# Substitutions in an antibody Fv designed against ribosomal protein uL30

The target was large ribosomal subunit protein uL30.

Target sequence: MSKTKEGTIKVKLVRSLIGIPEKQRRIVRALGLRKLNKIRIHKDTSSIRGMITKVNHLVIVERDKK

Starting Fv, numbered sequentially along each chain: VH: EVQLVESGGGLVQPGGSLRLSCAASGFTLSSYFIHWVRQSPGKGLEWVARIKTDLDSIRYADSVKGRFTISADTSKNTAYLQMNSLRAEDTAIYYCSRQDDSLWNALDYWGQGTLVTVSS VL: DIQMTQSPILLSASVGDRVTITCRASQDVYFGVAWYQQRTNGSPRLLIYSDSSLASGVPSRFSGSRSGTDFTLTISSLQPEDEADYYCQQEYGGLLTFGAGTKVEIK

Predicted complex (target, then binder):
């Protein structure tokens, strides 16, 4: 079981990138997300938040279960 | 100073059309999500649509899909909401609002609103 | 669609009281909840974003918290200028949903 470090964000790709405009796909790739259901952990910065928000119809932020 | 000013509201018959404008100042409109949110006594605050022009990204609420079109003219720093096939339940104060990416999904600036009344 | 059930609908309290408003999401919301204040004849004003982060210029008596899918806005000591409607808001898949609102009035 992986744990999200304090000050980090766990992001998951939940929608297919087929038919998605290239500008949006570039952001998804910059987040390190290439395959459906892929999960990546990022430092919680304004830059990372901005990228996630721009593609928030394609990704979710995952939280640890209790 | 960040400002958003809505205009174009008025009285319209059911089935009619109306175009709202959201003039932005103090920031570059294309760099932010711009939202339309409406408010009525029966439904409170209801999100309508969003646009981010530099990403070719547009989303609509199910209640307005096919009837409303959000757009922007970056040379005028203005967003628009074209409302067609209007219904009585579209009667509301329409706000435009800005979303700063770093605040997640929060809408940090709102205009003063423009009233749309759909009545025969 | 995610529903945001806000309670109470109406809250009557005295100046100095601790006031608590709750929103419950029908499922997990991954970007958190924002809270807005709307005074009579005013536009909504952002108070809290991401569950508990205070927006710029908002008095420190306002705070937000989260427990699972329950979200709380707290005013630690109610002031006369806090008489307003309060709304919670979430986002899922690029679609935004607001709670029905809570009217806070001063006795």
């Amino acid at each position: 079981m992986s744990k999200t470090k304090e000050g980090t964000i766990k992001v998951k790709l939940v929608r297919s990138l087929i038919g998605i405009p290239e500008k949006q796909r570039r952001i998804v790739r910059a987040l390190g997300l290439r395959k459906l259901n892929k999960i990546r952990i990022h430092k919680d910065t304004s830059s990372i938040r901005g990228m996630i928000t721009k593609v928030n119809h394609l990704v979710i932020v995952e939280r640890d279960k209790k | 100073e960040v400002q958003l000013v809505e205009s174009g509201g008025g009285l319209v018959q059911p089935g009619g059309s109306l175009r709202l404008s959201c003039a932005a100042s103090g920031f570059t409109l294309s760099s932010y999500f711009i939202h339309w949110v409406r408010q009525s006594p029966g439904k409170g605050l209801e999100w309508v649509a969003r646009i981010k022009t530099d990403l070719d990204s547009i989303r609509y609420a199910d209640s307005v899909k096919g009837r409303f079109t959000i757009s922007a003219d970056t040379s005028k720093n203005t967003a628009y909401l074209q409302m067609n096939s209007l219904r009585a339940e579209d009667t509301a104060i329409y706000y435009c609002s800005r979303q700063d990416d770093s605040l997640w999904n929060a809408l940090d600036y709102w205009g003063q609103g423009t009233l749309v009344t759909v009545s025969s | 669609d995610i529903q945001m059930t806000q309670s109470p609908i109406l809250l009557s309290a005295s100046v100095g009281d601790r006031v608590t408003i709750t929103c419950r999401a029908s499922q997990d919301v991954y970007f958190g909840v924002a809270w807005y204040q709307q005074r009579t004849n005013g536009s909504p004003r952002l108070l809290i974003y991401s569950d508990s982060s205070l927006a710029s210029g908002v008095p420190s008596r306002f705070s937000g918290s989260r427990s699972g899918t329950d979200f709380t806005l707290t005013i630690s000591s109610l002031q006369p200028e806090d008489e307003a409607d309060y709304y919670c808001q979430q986002e899922y898949g690029g679609l935004l949903t607001f709670g029905a609102g809570t009217k806070v009035e001063i006795k």

All structures were predicted, and computation rather than measurement decided whether a substitution strengthened binding, weakened it or left it alone.

## The light chain near target N56 and R63

Round 1 made L:E91->M (H: and L: mark the binder's heavy and light chains; target residues have no prefix). The variant was superior by the score and became the template. Both glutamate and methionine rested against N56, while L:R66 stopped leaning on R63. An uncharged side chain may have been easier to bury here than a carboxylate with no salt bridge to the target.

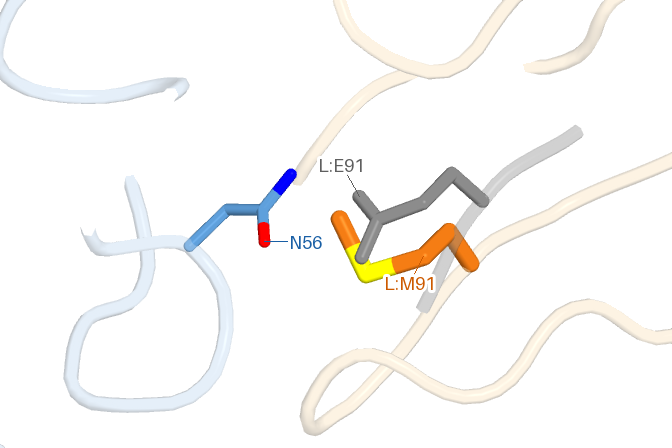
L:E91->M beside N56, with the old side chain in gray, the new one in orange and the target in blue. The close-ups each come from a single predicted structure, whose polar contacts are dashed; the text follows the consensus of the predictions, so the two can differ.

Round 2 combined H:R50->Q, L:Y30->W and L:S50->Q, and was far inferior to the template by the score. H:R50 had hydrogen-bonded to N56 and H57, and L:S50 to R63; neither glutamine kept those bonds. The tryptophan lay against V61 instead of I60 and made a backbone hydrogen bond with R63, while H:W104 lost I9 and I52. Both polar and hydrophobic losses probably contributed.

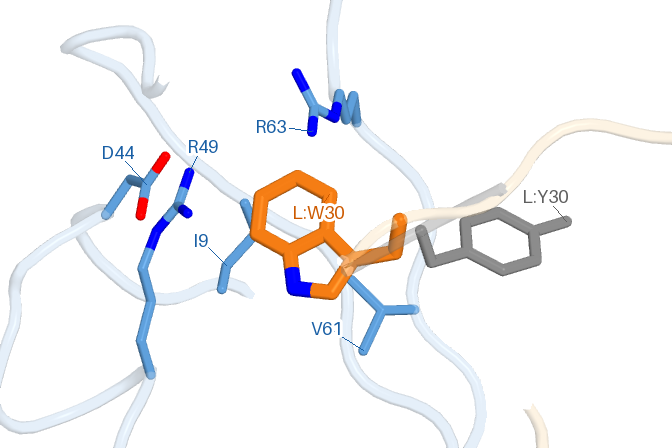
L:Y30->W among I9, D44, R49, V61 and R63, with the old binder laid onto the new pose.

## CDR-H2, CDR-L1 and their neighbors

In round 3, H:L55->V, H:D56->Y and L:Y30->D gave a design far inferior by the score. It could not be placed reliably on the target, so its contacts were unknown. The substitutions removed the aspartate that had paired with K23, shortened the leucine touching K54 and put a charge where tyrosine had covered I60. Any of these could have hurt.

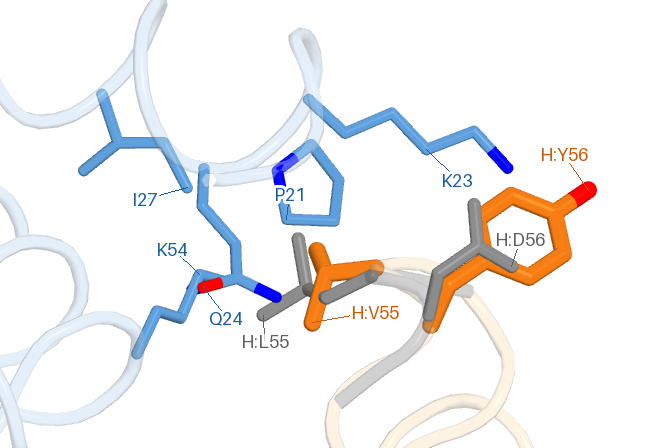
H:L55->V and H:D56->Y near P21, K23, Q24, I27 and K54, with the variant laid onto the earlier design's pose.

Round 4 introduced H:F33->Y, H:L55->S, L:Y30->M and L:F31->I. By the score this set was also far inferior, and no dependable model of the complex emerged. In the template, L:F31 had spread over N56, V59, I60 and V61, with L:Y30 alongside on I60. Removing both rings may have left this largely hydrophobic strand poorly covered, although the heavy-chain changes could not be ruled out.

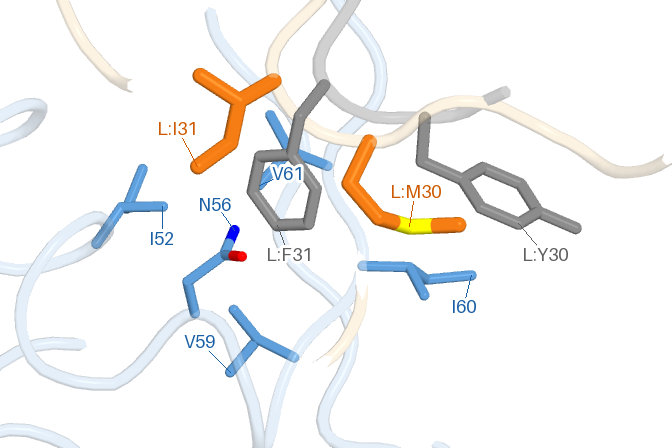
L:F31->I and L:Y30->M with I52, N56, V59, I60 and V61.

Round 5 tested L:Y30->M alone, which proved far inferior by the score. Methionine kept the contact with I60 and even reached V61, but L:F31 lost V59, H:W104 lost V61, and the packing of H:D101 shifted from T53 to K54. The tyrosine may therefore have helped to seat the other aromatic residues, a job that a flexible side chain did less well.

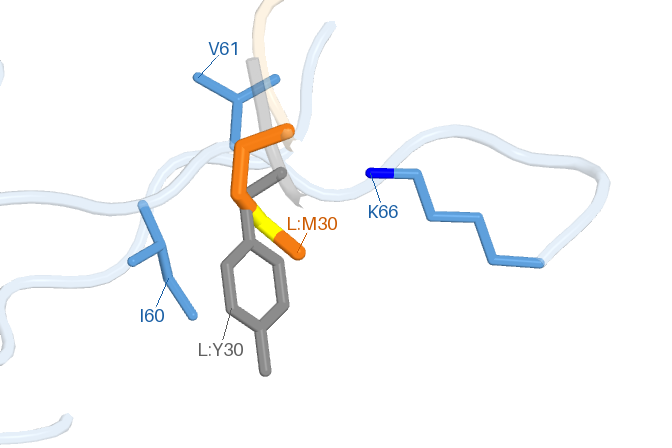
L:Y30->M near I60, V61 and K66.

## CDR-L3 and the heavy chain around target K54

Round 6 brought together H:D56->G, L:Y30->L, L:M91->L and L:G93->M, and the template remained far superior by the score. L:M93 reached V14, R15, H57 and L58, where glycine had only grazed the surface, and L:L91 still met N56. However, H:G56 gave up P21 and the K23 salt bridge, L:L30 touched V61 instead of I60, and L:F31 lost V59 and I60. The added packing apparently could not offset these losses.

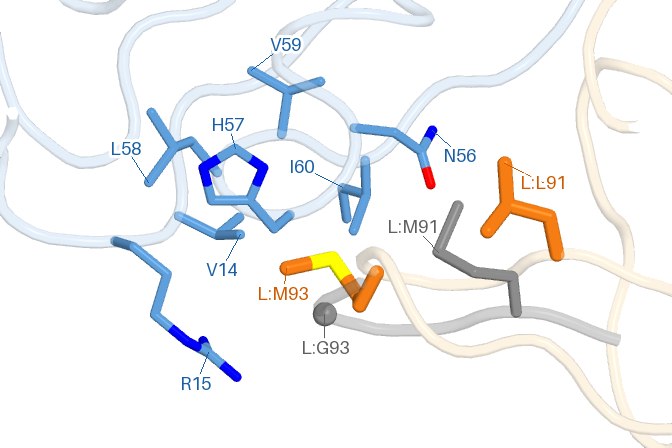
L:G93->M and L:M91->L with V14, R15 and the stretch from N56 to I60.

Round 7 made H:F33->Y, H:D101->E and L:G93->L. The result was superior by the score, and all three entered the template. Tyrosine kept the ring against T53 and K54 and added hydrogen bonds to their backbone, which phenylalanine's side chain cannot make. The longer glutamate preserved the K54 salt bridge and also lay along that lysine. Leucine settled against R15 and H57. Elsewhere, H:D54 gained a backbone hydrogen bond with K23, and L:Y30 reached V61. Each substitution extended an existing contact, but their contributions could not be separated.

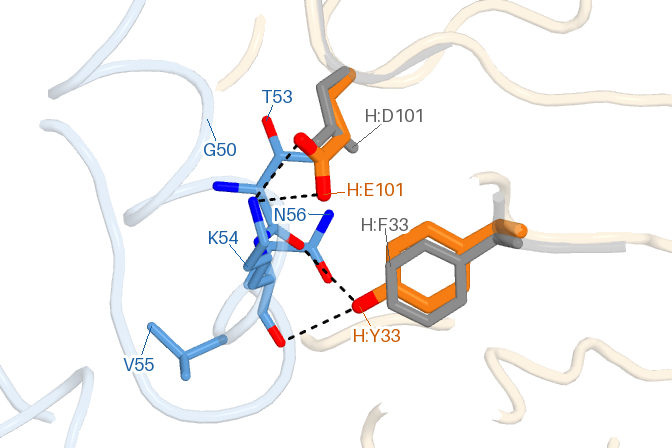
H:D101->E and H:F33->Y with G50, T53, K54, V55 and N56.

With H:L55->I, round 8 came out about level by the score, so the template was kept. Isoleucine, like leucine, touched K54 and made a backbone hydrogen bond with Q24, as expected for a similarly sized hydrophobic residue. H:D54 lost its bond with K23, and H:K52 came close to the likewise positive K54, with little net effect.

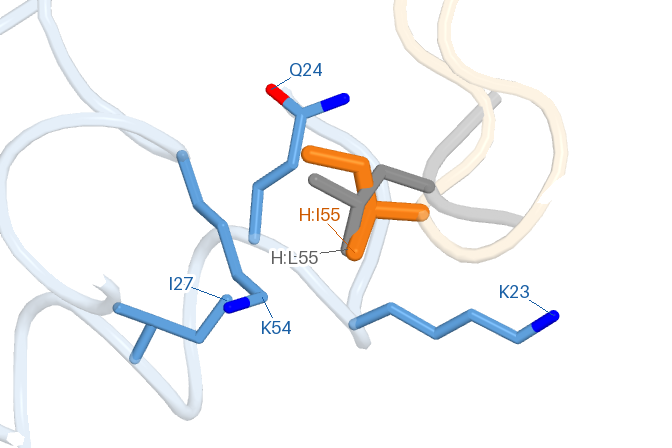
H:L55->I among K23, Q24, I27 and K54.

## CDR-H1 and CDR-L1

Round 9 carried H:Y33->M, H:L55->N, H:S57->G and L:F31->W, and was inferior by the score by a wide margin. Tryptophan kept the phenylalanine's partners and added V59, asparagine bonded to the K54 backbone, and glycine only brushed Q24. Methionine, however, retained just the packing with T53, without the tyrosine's hydrogen bonds. H:E101 also lost its bond with T53 and its packing against K54. A looser hold on this helix was a plausible cause.

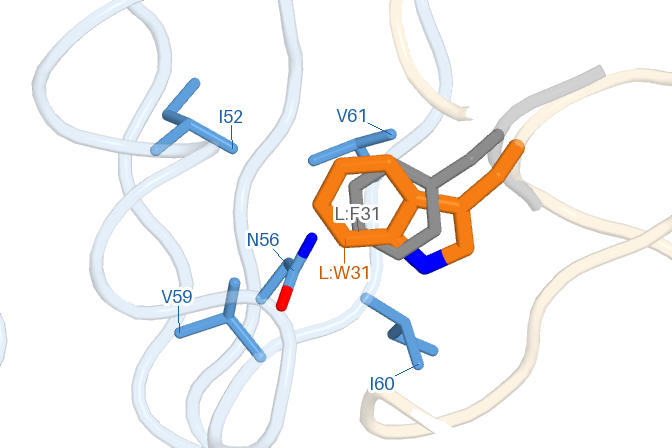
L:F31->W with I52, N56, V59, I60 and V61.

The substitutions in round 10 were H:Y33->D, H:S57->Q, L:D28->P and L:F31->G. Far inferior by the score, this variant had no trustworthy position on the target. H:S57 and L:D28 had made little or no contact, whereas H:Y33 had engaged T53 and K54, and L:F31 had covered I52, N56, I60 and V61. Loss of those rings seemed the likeliest explanation, though proline and glycine could also have reshaped CDR-L1.

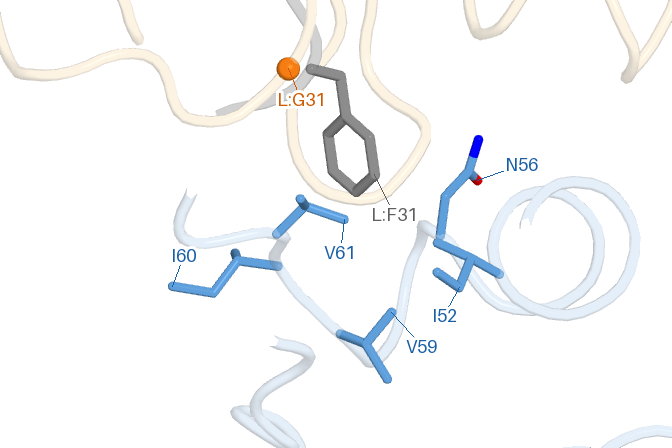
L:F31->G near I52, N56, V59, I60 and V61, with the variant laid onto the earlier design's pose.

Round 11 made the single substitution L:G32->L, which was inferior by the score. Glycine had lightly touched R63, and leucine found no lasting partner. The adjacent L:F31 gained R63 but left I52 and N56, and L:Y30 lost V61, while L:L93 picked up V14 and I60. A side chain here may have pushed the loop's rings out of place.

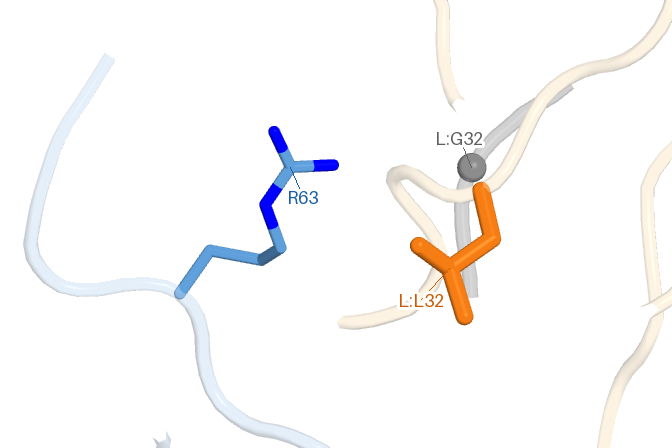
L:G32->L beside R63.

## CDR-H2 and CDR-L3 around target Q24, K54 and H57

Round 12 joined H:K52->H, H:L55->I, H:R59->L and L:L95->R. This combination was superior by the score and became the template. Histidine nestled against K54, where lysine had made no stable contact, and isoleucine added packing with Q24. H:L59 gave up the arginine's contact with H57, and neither residue at L:95 engaged the target. H:S102 gained a backbone hydrogen bond with R49, while H:Y33 lost its bond to T53 and H:E101 some packing. Less positive charge in CDR-H2 may have suited the nearby target lysines. Only the isoleucine had been tried alone, with little effect, so no single substitution could be credited.

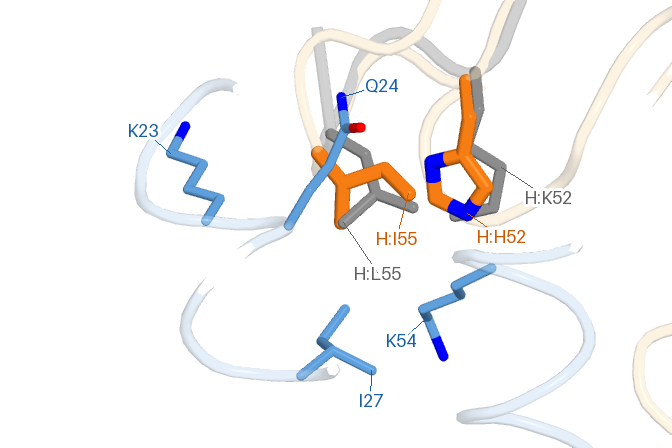
H:L55->I and H:K52->H with K23, Q24, I27 and K54.

In round 13, H:D54->G, H:D56->M, L:Y92->K and L:L93->N left the design far inferior by the score. The backbone hydrogen bonds with K23 and Q24 survived, but the K23 salt bridge and P21 contact disappeared, and H:H52 came away from K54. In CDR-L3, lysine lost the tyrosine's contact with I60, and asparagine only skimmed R15, N56 and H57. Poorer charge pairing and poorer packing probably both mattered.

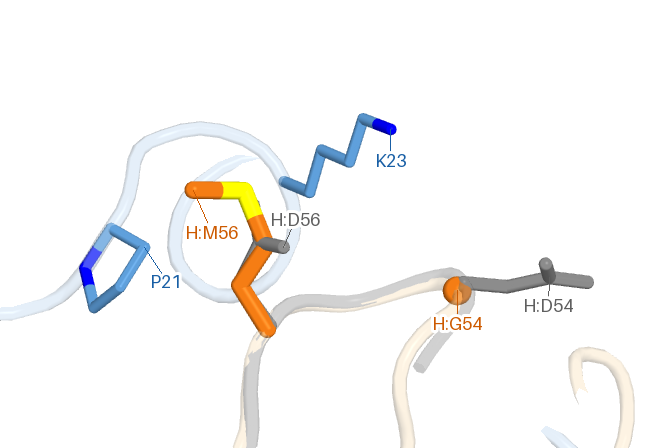
H:D56->M and H:D54->G beside P21 and K23.

Round 14 changed only H:R50->H. By the score, it was far inferior. The arginine's hydrogen bonds to N56 and H57 vanished, and histidine, presumably too short to span the gap, made no persistent contact. H:Y33 and H:E101 recovered contacts on the helix, but H:H52 lost K54, H:I55 its packing with Q24, and H:S102 its bond with R49. This suggested that the arginine was a polar anchor.

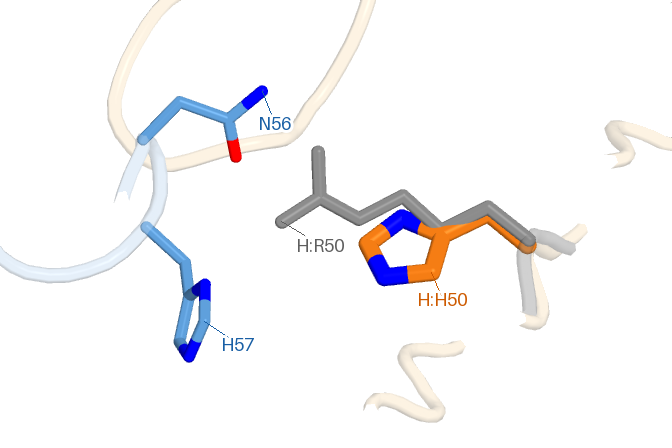
H:R50->H with N56 and H57.

Round 15 tried H:Y33->W, H:R50->H, H:Q99->T and L:G32->E, and was again far inferior by the score. Glutamate formed salt bridges with R49 and R63, and L:G94 gained a main-chain hydrogen bond with N56. Tryptophan covered T53 and K54 but lacked the tyrosine's hydrogen bond, and threonine lost the glutamine's faint contacts. The bonds from H:R50 were missing once more, and the new salt bridges evidently did not rescue the design.

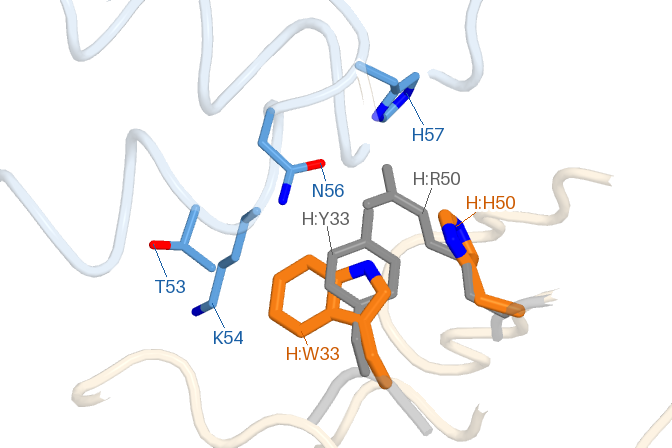
H:Y33->W and H:R50->H with T53, K54, N56 and H57.

Round 16 made H:S57->L, giving a variant inferior by the score. Leucine pressed against Q24 and H57, which serine had scarcely reached. Meanwhile H:R50 lost its hydrogen bond to H57, H:I55 its packing with Q24, and H:H52 its contact with K54, though H:Y33 and H:E101 regained T53. The larger residue seemed to win its contacts at its neighbors' expense.

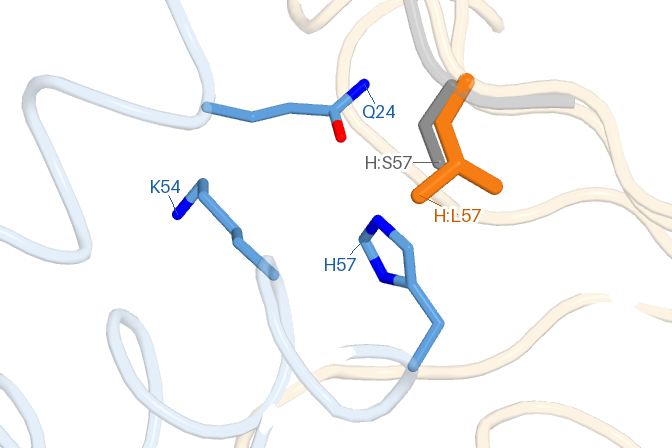
H:S57->L near Q24, K54 and H57.

## The whole interface

The best design was the template from round 12, which was far superior to the start by the score and had a confidently predicted interface. It carried H:F33->Y, H:K52->H, H:L55->I, H:R59->L, H:D101->E, L:E91->M, L:G93->L and L:L95->R.

Final sequence: VH: EVQLVESGGGLVQPGGSLRLSCAASGFTLSSYYIHWVRQSPGKGLEWVARIHTDIDSILYADSVKGRFTISADTSKNTAYLQMNSLRAEDTAIYYCSRQDESLWNALDYWGQGTLVTVSS VL: DIQMTQSPILLSASVGDRVTITCRASQDVYFGVAWYQQRTNGSPRLLIYSDSSLASGVPSRFSGSRSGTDFTLTISSLQPEDEADYYCQQMYLGRLTFGAGTKVEIK

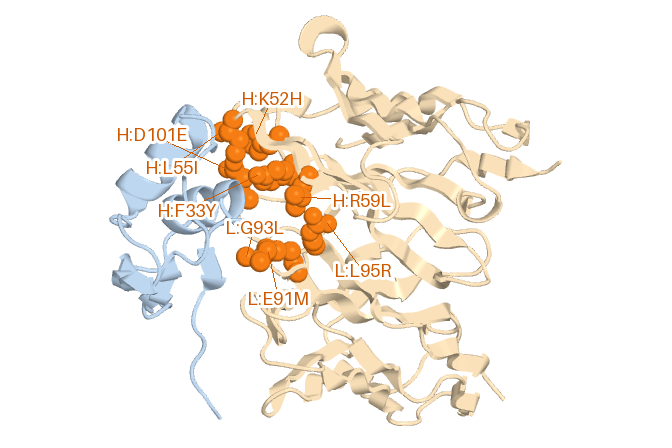
The final complex, with the target in pale blue, the binder in pale orange and side chains that differ from the start as orange spheres.

The predictions favored aromatic cover for the target's hydrophobic patch of I9, I52, V59, I60 and V61, supplied by L:Y30, L:F31, L:Y92 and H:W104. Around N56 and H57, they favored a long hydrogen-bond donor, H:R50, and the uncharged L:M91. Single substitutions gave the clearest support for L:Y30, H:R50 and L:M91.

The target's basic residues were met in the model by acids: H:D56 at K23, H:E101 at K54 and L:D51 at R63. The favored design also surrounded K54 with H:Y33, H:H52 and an aliphatic residue at H:55, and set L:L93 against R15, although most of these preferences rested on combined substitutions.

The predictions argued against replacing H:R50 or L:Y30, against leucine at the small positions L:G32 and H:S57 and, less directly, against losing H:D56 or L:F31. They favored additions that left the main anchors in place, since new contacts alone often failed to improve predicted binding.